Q: The target is an alpha-ribazole phosphatase family protein from a Bacteroidales bacterium: MDEFLCLVRHTRTAMSEGICYGQTDTDVADTFCSEYPAVVSQLEGMEFDLVYSSPLKRCLRLAELFSNNVLPDSRLLEVNFGHWEGVRWDDIFGSPDGKKWFSDYISMRCPGGESFIDLQQRAWSFLQDISGKGKRILAVTHAGLMRAMLVRLGLEEADTVFGKKIPFGGVVMLEKTPGGYICQTKLEPR

The starting minibinder is: VNEEYLKKAKKDLFGDDFDLDDEWNMLYALKRFIEALMKLSGRSFDEFTSEDFSEARSELLSYVR

Predicted complex (target, then binder):
């Protein structure tokens, strides 16, 4: 019996361009009402047994369009950038610690934060927990978590997944079969 | 960073149809871009300042529009 997991990236945020944010609770941009109809259209005709969301406002706003009983789950959070939250990316990259991290952002933790490997671990924990809980599950989350989940499932490779697009409001459809997960959505490169 | 190096590196790596969707995609593109600039300029990674990174990121974004 096959189960479907629909992953949706939140819409544009109110955060200024070039500012590092992961778990900083920035809300949706003023364009939210012009953006969400495309997401709704992509999911038209689907009914979800359960709707999970990252607990951040930018994800909850979108998830609430699909359920009156959204289930927040912290395993769906974006990477924790730790001490770099709210700092300009250009200043991070100009610093010794930022340069060191930039050379290997897959395996290295941000200062006081997470690595991409840490994301894969909590994405896996989420996937294990939802198994068998519904036939059609929606999870509203972040681009980093979506990439981590795809890599952990063997559907993408860590060294190339960051060059593939996951646009704001982008949808990734996963089917769970007895043989594992199948990605029904084609990620476009760069 | 020299403006000619910025434009050359971007064109050589990404061509004219370059587009970015998110910060992770930006980090990936910027990493490749800085590596190319290091080769063109002869500068080591440690010699790049926050202003150099700002110029590089701004050049990448000039094709997103």
């Amino acid at each position: 019996m096959d189960e479907f997991l629909c992953l949706v990236r939140h819409t544009r945020t109110a955060m200024s361009e070039g500012i590092c944010y992961g778990q900083t609770d920035t809300d949706v941009a003023d364009t939210f009402c012009s953006e969400y109809p495309a997401v709704v259209s992509q999911l038209e005709g689907m009914e979800f047994d359960l709707v999970y969301s990252s607990p951040l406002k930018r994800c909850l706003r979108l998830a609430e369009l699909f359920s009156n009983n959204v289930l927040p789950d912290s395993r769906l959070l974006e990477v924790n950038f730790g001490h770099w939250e709210g700092v300009r990316w250009d200043d991070i990259f100009g610093s010794p610690d930022g340069k060191k991290w930039f050379s290997d952002y897959i395996s290295m933790r941000c200062p006081g934060g997470e690595s991409f490997i840490d994301l894969q671990q909590r994405a896996w924990s989420f996937l294990q927990d939802i198994s068998g809980k519904g036939k059609r599950i929606l999870a509203v989350t972040h681009a980093g978590l979506m990439r981590a989940m795809l890599v952990r499932l063997g559907l993408e490779e860590a060294d190339t997944v960051f060059g593939k697009k996951i646009p704001f409001g982008g949808v990734v459809m996963l089917e769970k079969t007895p043989g594992g997960y199948i990605c029904q959505t084609k990620l476009e490169p760069r | 960073v020299n403006e000619e190096y910025l434009k050359k590196a971007k064109k050589d790596l990404f061509g004219d149809d370059f587009d970015l969707d998110d910060e992770w995609n930006m980090l990936y593109a910027l990493k490749r871009f800085i590596e190319a600039l290091m080769k063109l300029s002869g500068r080591s990674f440690d010699e790049f300042t926050s202003e150099d990174f700002s110029e590089a990121r701004s050049e990448l974004l000039s094709y997103v529009r």

A: All structures and binding effects described here are computer predictions, not measurements.

Q: Round 1 changes binder aspartate 46 to glutamate and phenylalanine 48 to leucine. Both original residues hydrogen-bond through their backbones to the target's Lys99. True or false: predicted binding falls below the parent sequence's.

A: True, so the parent stays. Leu48 keeps its bond, while Glu46 only grazes Lys99. The contacts don't establish which mutation is responsible.

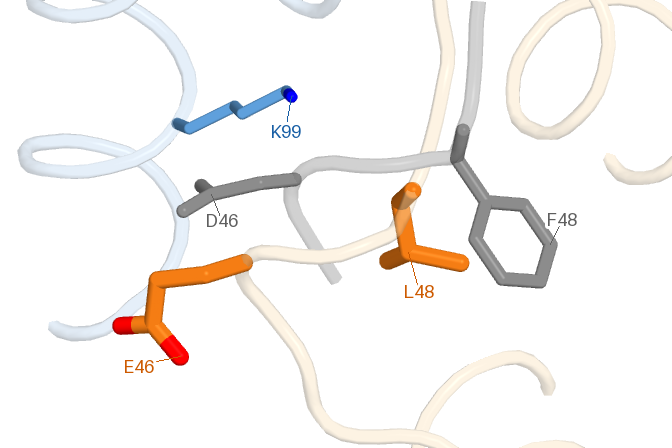
Phenylalanine 48 to leucine and aspartate 46 to glutamate by target Lys99, with old side chains gray, new ones orange and target residues blue. These views use one predicted model apiece and draw its polar contacts as dashes; the discussion ignores those that don't recur across predictions.

Q: Round 2 changes aspartate 21 to phenylalanine and phenylalanine 45 to tyrosine. Asp21's backbone bonds to target Arg9, and Phe45 rests on target Lys99 and Phe102. What happens to binding?

A: It is predicted to stay about level, and neither mutation is kept. Phe21 adds packing on target Lys165 and Pro167, while Tyr45 bonds to Lys99's backbone but leaves Phe102. Gains and losses may cancel.

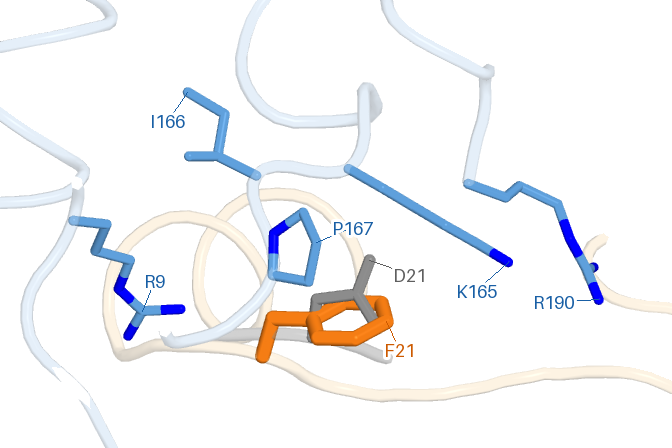
Aspartate 21 to phenylalanine, with target Arg9, Lys165 and Pro167.

Q: Round 3 changes aspartate 19, which touches target Lys165, to glutamate, and phenylalanine 48, backbone-bonded to target Lys99, to glutamate. Stronger or weaker?

A: Much weaker, by prediction, so the parent stands. There is no reliable pose to inspect, but swapping an aromatic ring for a charge may unsettle the binder's loop.

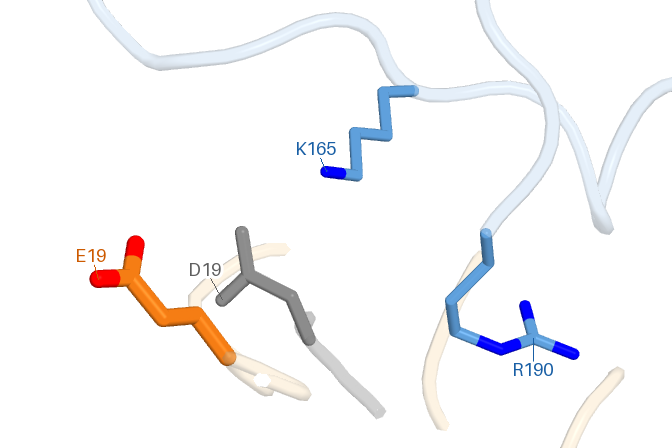
Aspartate 19 to glutamate, with target Lys165 and Arg190.

Q: Round 4 changes aspartate 22 to glutamate and glutamate 47 to aspartate. Asp22 touches target Arg9 and forms a salt bridge with target Arg147; Glu47 has no steady contact. Would the binder do better or worse?

A: Worse, the prediction suggests, and the pair is dropped. The pose is uncertain. Both charges are preserved, so side-chain length may matter, perhaps at the salt bridge.

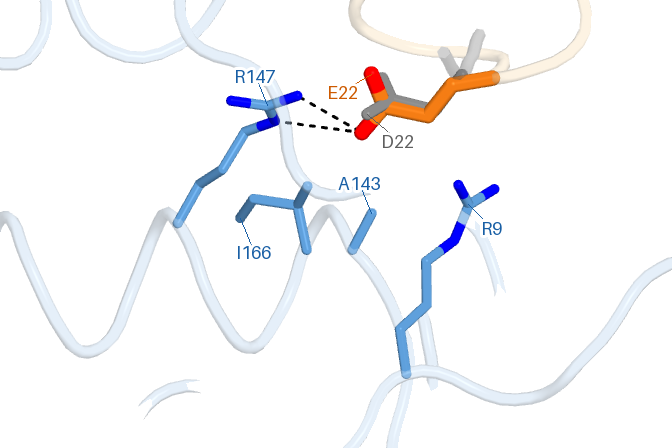
Aspartate 22 to glutamate, with target Arg9 and Arg147.

Q: Round 5 changes that same aspartate 22 to lysine, and serine 50, which brushes target Asp90, Asp91 and Gly94, to aspartate. Is that an improvement or a liability?

A: A large predicted liability, so neither is kept. No dependable pose emerges, but both could bring like charges together: Lys22 near the target's arginines, Asp50 near its aspartates.

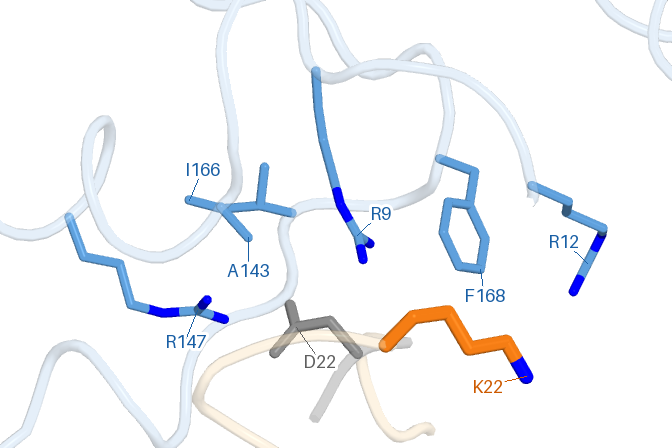
Aspartate 22 to lysine, overlaid on the parent's pose, with target Arg9, Arg12 and Arg147.

Q: Round 6 changes lysine 31 to isoleucine and phenylalanine 45 to tyrosine. Both originals lean on target Phe102; Lys31 also bonds to target Ser103's backbone, and Phe45 touches target Lys99. If built, would this variant beat the parent?

A: Probably not; it is predicted to fall short and is discarded. Its placement is unclear. Tyr45 appears tolerated in round 2, which casts suspicion on Ile31 without isolating it.

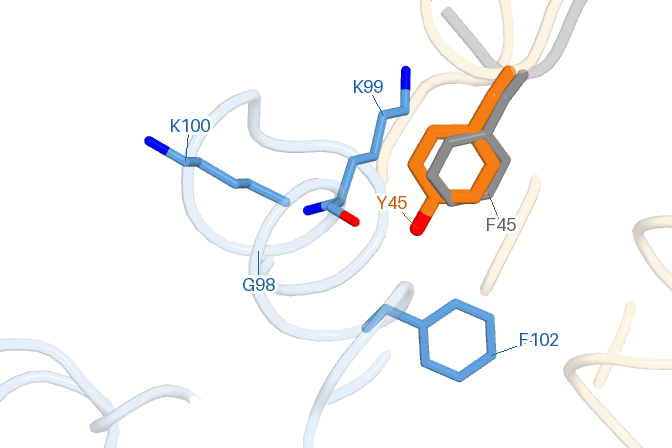
Phenylalanine 45 to tyrosine, overlaid on the parent's pose, with target Lys99 and Phe102.

Q: Round 7 changes leucine 27 and leucine 61 to phenylalanine. Leu27 nestles among target Trp89, Phe93, Trp101 and Phe102, and Leu61 touches target Glu17. True or false: the variant binds less well than the parent.

A: True, as predicted, so the parent remains. Without a trustworthy pose the cause is a guess, but another ring may crowd that aromatic pocket.

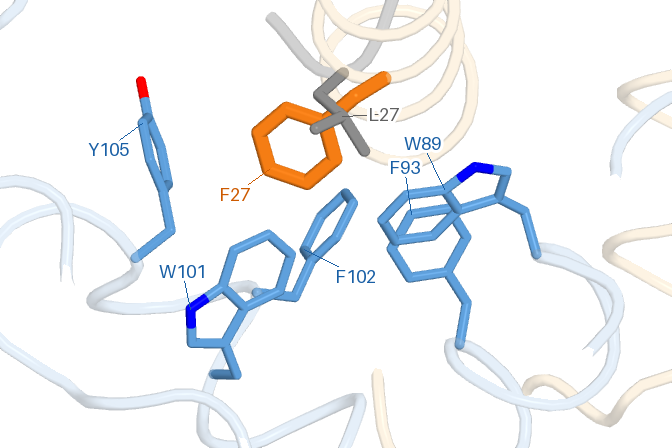
Leucine 27 to phenylalanine, with target Trp89, Phe93, Trp101 and Phe102.

Q: Round 8 changes glutamate 23, which rests on target Tyr21, to glutamine, and leucine 27, in the aromatic pocket, to isoleucine. How does binding respond?

A: It is predicted to improve, and this becomes the parent sequence. Gln23 hydrogen-bonds to the target's Tyr21 backbone and Trp89. Ile27 keeps the pocket contacts and adds target Tyr105. An amide can donate hydrogen bonds where a carboxylate cannot, and isoleucine reshapes the packing without adding bulk. Either could help.

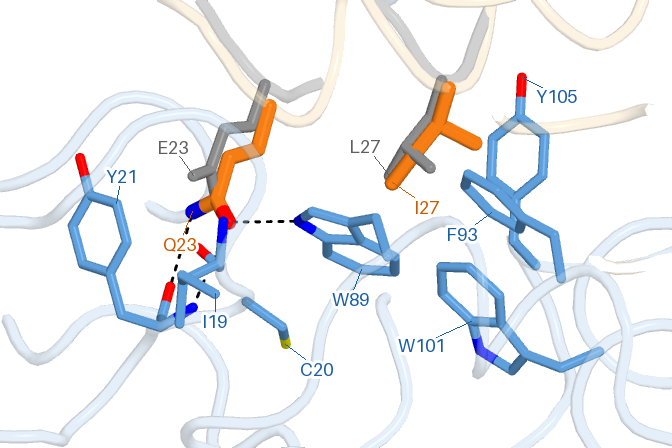
Leucine 27 to isoleucine and glutamate 23 to glutamine, with target Tyr21, Trp89 and Tyr105.

Q: Round 9 changes arginine 57 to tyrosine and serine 58 to arginine. Arg57 forms salt bridges with target Glu17 and Asp90; Ser58 has no steady partner. Which word fits, stronger or weaker?

A: Stronger, in the prediction, and both mutations carry forward. Tyr57 lies against target Trp89, Asp90 and Phe93, while Arg58 takes over the Asp90 bridge. The pair plausibly gains aromatic packing while keeping that charge partnered.

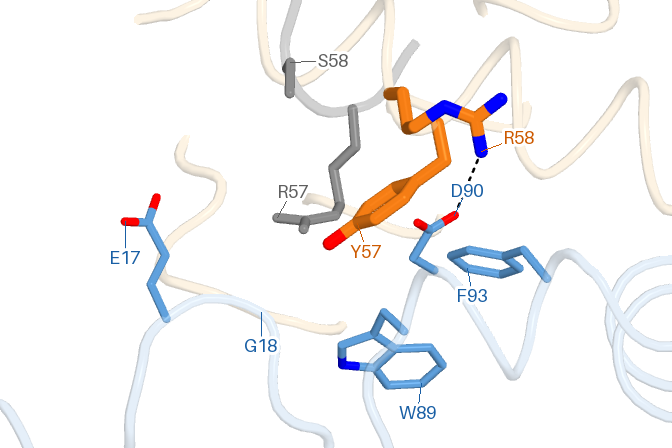
Arginine 57 to tyrosine and serine 58 to arginine, with target Trp89, Asp90 and Phe93.

Q: Round 10 changes asparagine 25 to glutamine and serine 50 to proline. Asn25 bonds to the backbones of target Phe162 and Gly163. Ser50 touches target Gly94 and bonds to target Ser95's backbone. Better or worse?

A: Neither; predicted binding is similar, and the parent stays. Both positions lose their hydrogen bonds, but Gln25 reaches target Lys165 and Pro50 reaches target Pro96, which may compensate.

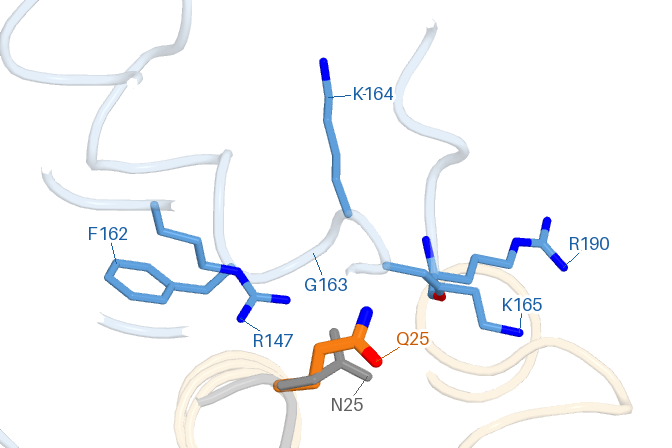
Asparagine 25 to glutamine, with target Phe162, Gly163 and Lys165.

Q: Round 11 changes aspartate 21 to valine and asparagine 25, with those backbone bonds, to glycine. Asp21 now bridges to target Arg12 and also contacts target Arg9 and Phe168. Does this help or hurt?

A: It is predicted to hurt, and is set aside. Val21 retains only the backbone bond to Arg9, and Gly25 hardly reaches the target. The lost polar contacts may be the cost, and glycine can also loosen a helix.

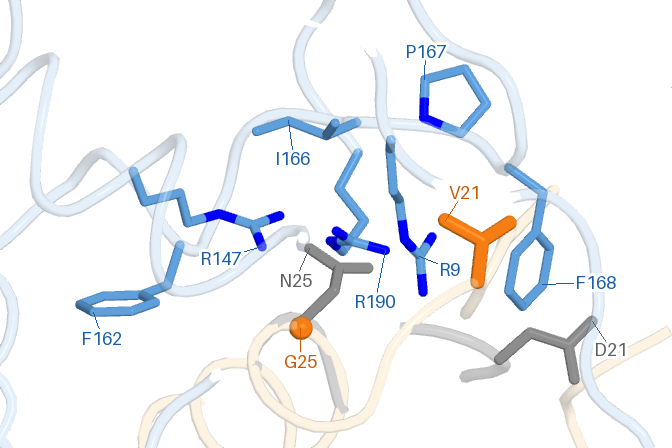
Aspartate 21 to valine and asparagine 25 to glycine, with target Arg9, Phe162 and Phe168.

Q: Round 12 changes phenylalanine 18, which lies against target Arg190, to glutamine, and isoleucine 27, now touching target Trp89, Trp101, Phe102 and Tyr105, to threonine. Would this outdo the parent?

A: Probably not; it is predicted to fall far short, so the parent holds. Gln18 has no lasting contact and Thr27 loses Trp89. A smaller, polar side chain likely suits the pocket poorly, though position 18 may share the blame.

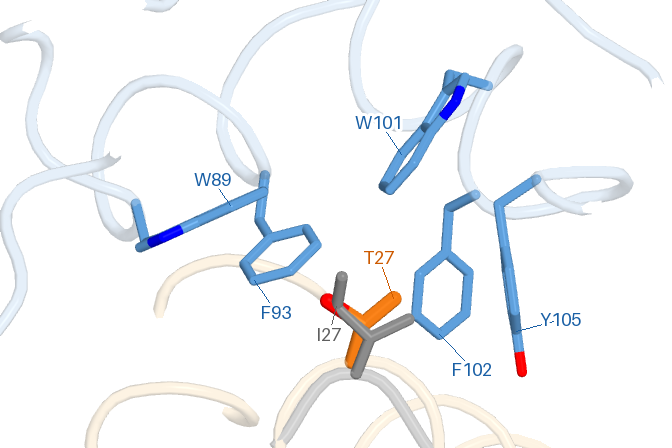
Isoleucine 27 to threonine, with target Trp89, Trp101, Phe102 and Tyr105.

Q: Round 13 changes asparagine 25, bonded to target Phe162 and Gly163, to glutamine, and phenylalanine 53, packed against target Phe93, Lys99 and Phe102, to leucine. True or false: binding slips below the parent's.

A: False; it is predicted to be better, giving a new parent. This time Gln25 keeps the backbone bonds while reaching target Lys165. Leu53 keeps the same partners, and binder Ile34 gains Phe102. The smaller leucine may let the helices settle closer, but its effect isn't isolated.

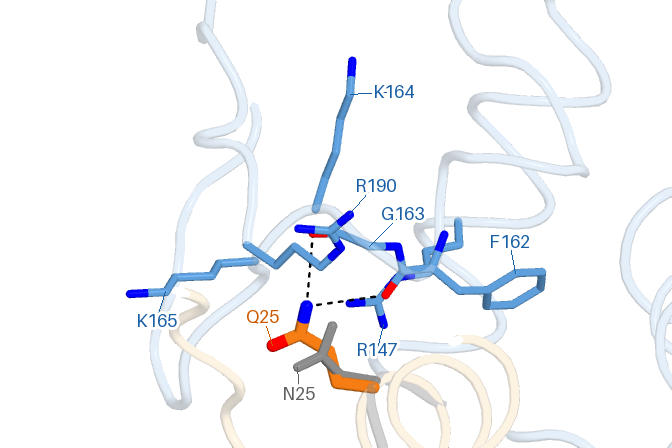
Asparagine 25 to glutamine, with target Phe162, Gly163 and Lys165.

Q: Round 14 changes phenylalanine 45, on target Lys99, Phe102 and Ser103, to tyrosine, and serine 50, on target Gly94 and Ser95, to proline. What becomes of binding?

A: It is expected to stay about level, leaving the parent in place. Tyr45 adds hydrogen bonding to Lys99, and Pro50 trades its Ser95 bond for packing on target Pro96 and Lys99. Extra contacts need not bring a predicted gain.

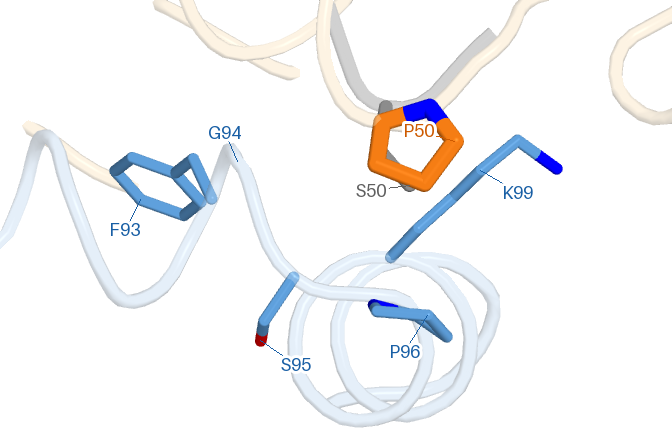
Serine 50 to proline, with target Gly94, Ser95, Pro96 and Lys99.

Q: Round 15 changes aspartate 22, bridged to target Arg147, to asparagine, and isoleucine 27, in the aromatic pocket, to glutamine. Is binding stronger or weaker?

A: Far weaker, as modelled, and both are rejected. Neutral Asn22 cannot form the salt bridge, Gln27 loses target Phe102, and binder Gln25 loses its backbone bonds. Removing the charge and putting an amide among hydrophobic rings could both contribute.

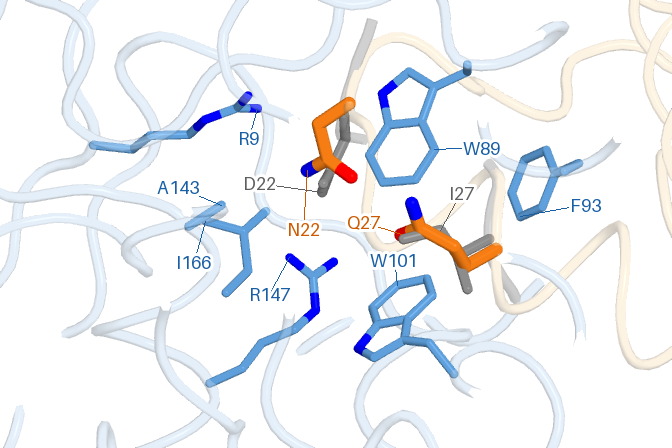
Isoleucine 27 to glutamine and aspartate 22 to asparagine, with target Trp89, Trp101 and Arg147.

Q: Round 16 changes glutamine 23, bonded to target Tyr21 and Trp89, to proline, and serine 50, bonded to target Ser95, to proline. Would it bind better or worse?

A: Neither; the prediction is about the same, and the parent stays. Pro23 keeps only packing on Trp89, while Pro50 again reaches target Pro96 and Lys99. The lost hydrogen bonds seem dispensable, or are offset by new backbone bonds to target Lys99 and Lys165.

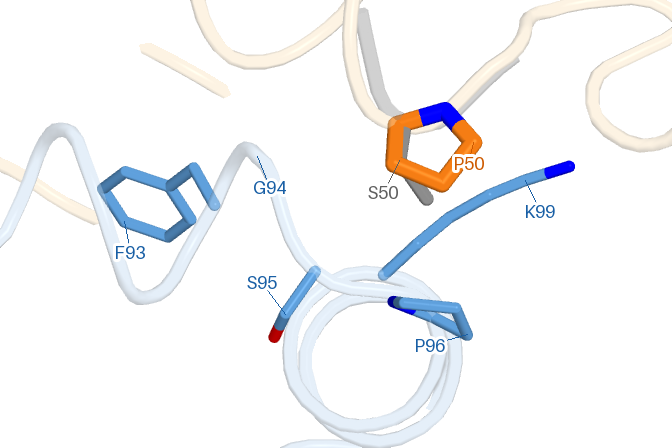
Serine 50 to proline, with target Ser95, Pro96 and Lys99.

Q: Which design is best overall?

A: The round 13 design, which also carries the mutations of rounds 8 and 9. It is predicted to bind far better than the start, with a confidently modelled interface: VNEEYLKKAKKDLFGDDFDLDDQWQMIYALKRFIEALMKLSGRSFDEFTSEDLSEAYRELLSYVR

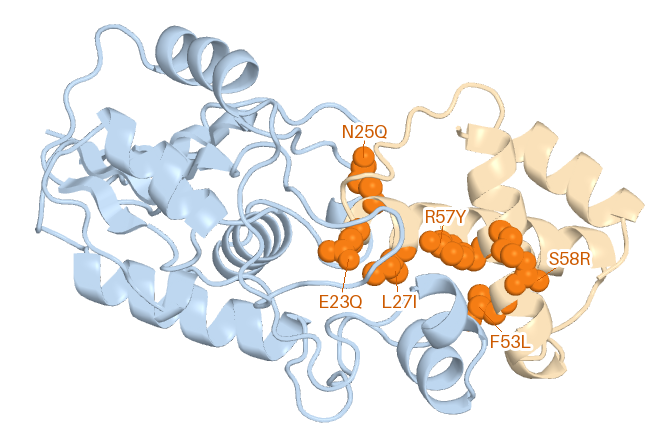
The final complex, with the target pale blue, the binder pale orange and side chains that differ from the start as orange spheres.

Q: What does this target want from a binder?

A: The predictions favor hydrophobic packing on the target's Trp89, Phe93, Trp101, Phe102 and Tyr105, supplied by binder Ile27, Leu53 and Tyr57 alongside Met26 and Leu30. Binder Trp24, never varied, bonds to target Glu78 and packs against Val79 and Phe162.

Around this core they favor matched charges: binder Asp22 with target Arg147, Asp21 with Arg12, and Arg58 with Asp90. Binder Gln23 and Gln25 offer amides to the target's backbone, though proline seems tolerated at 23 and 50, as does tyrosine at 45.

They disfavor polar residues or a bulky ring at binder position 27, replacing Asp22, and losing Phe48. Since every mutation comes paired, these single-position preferences remain inferences.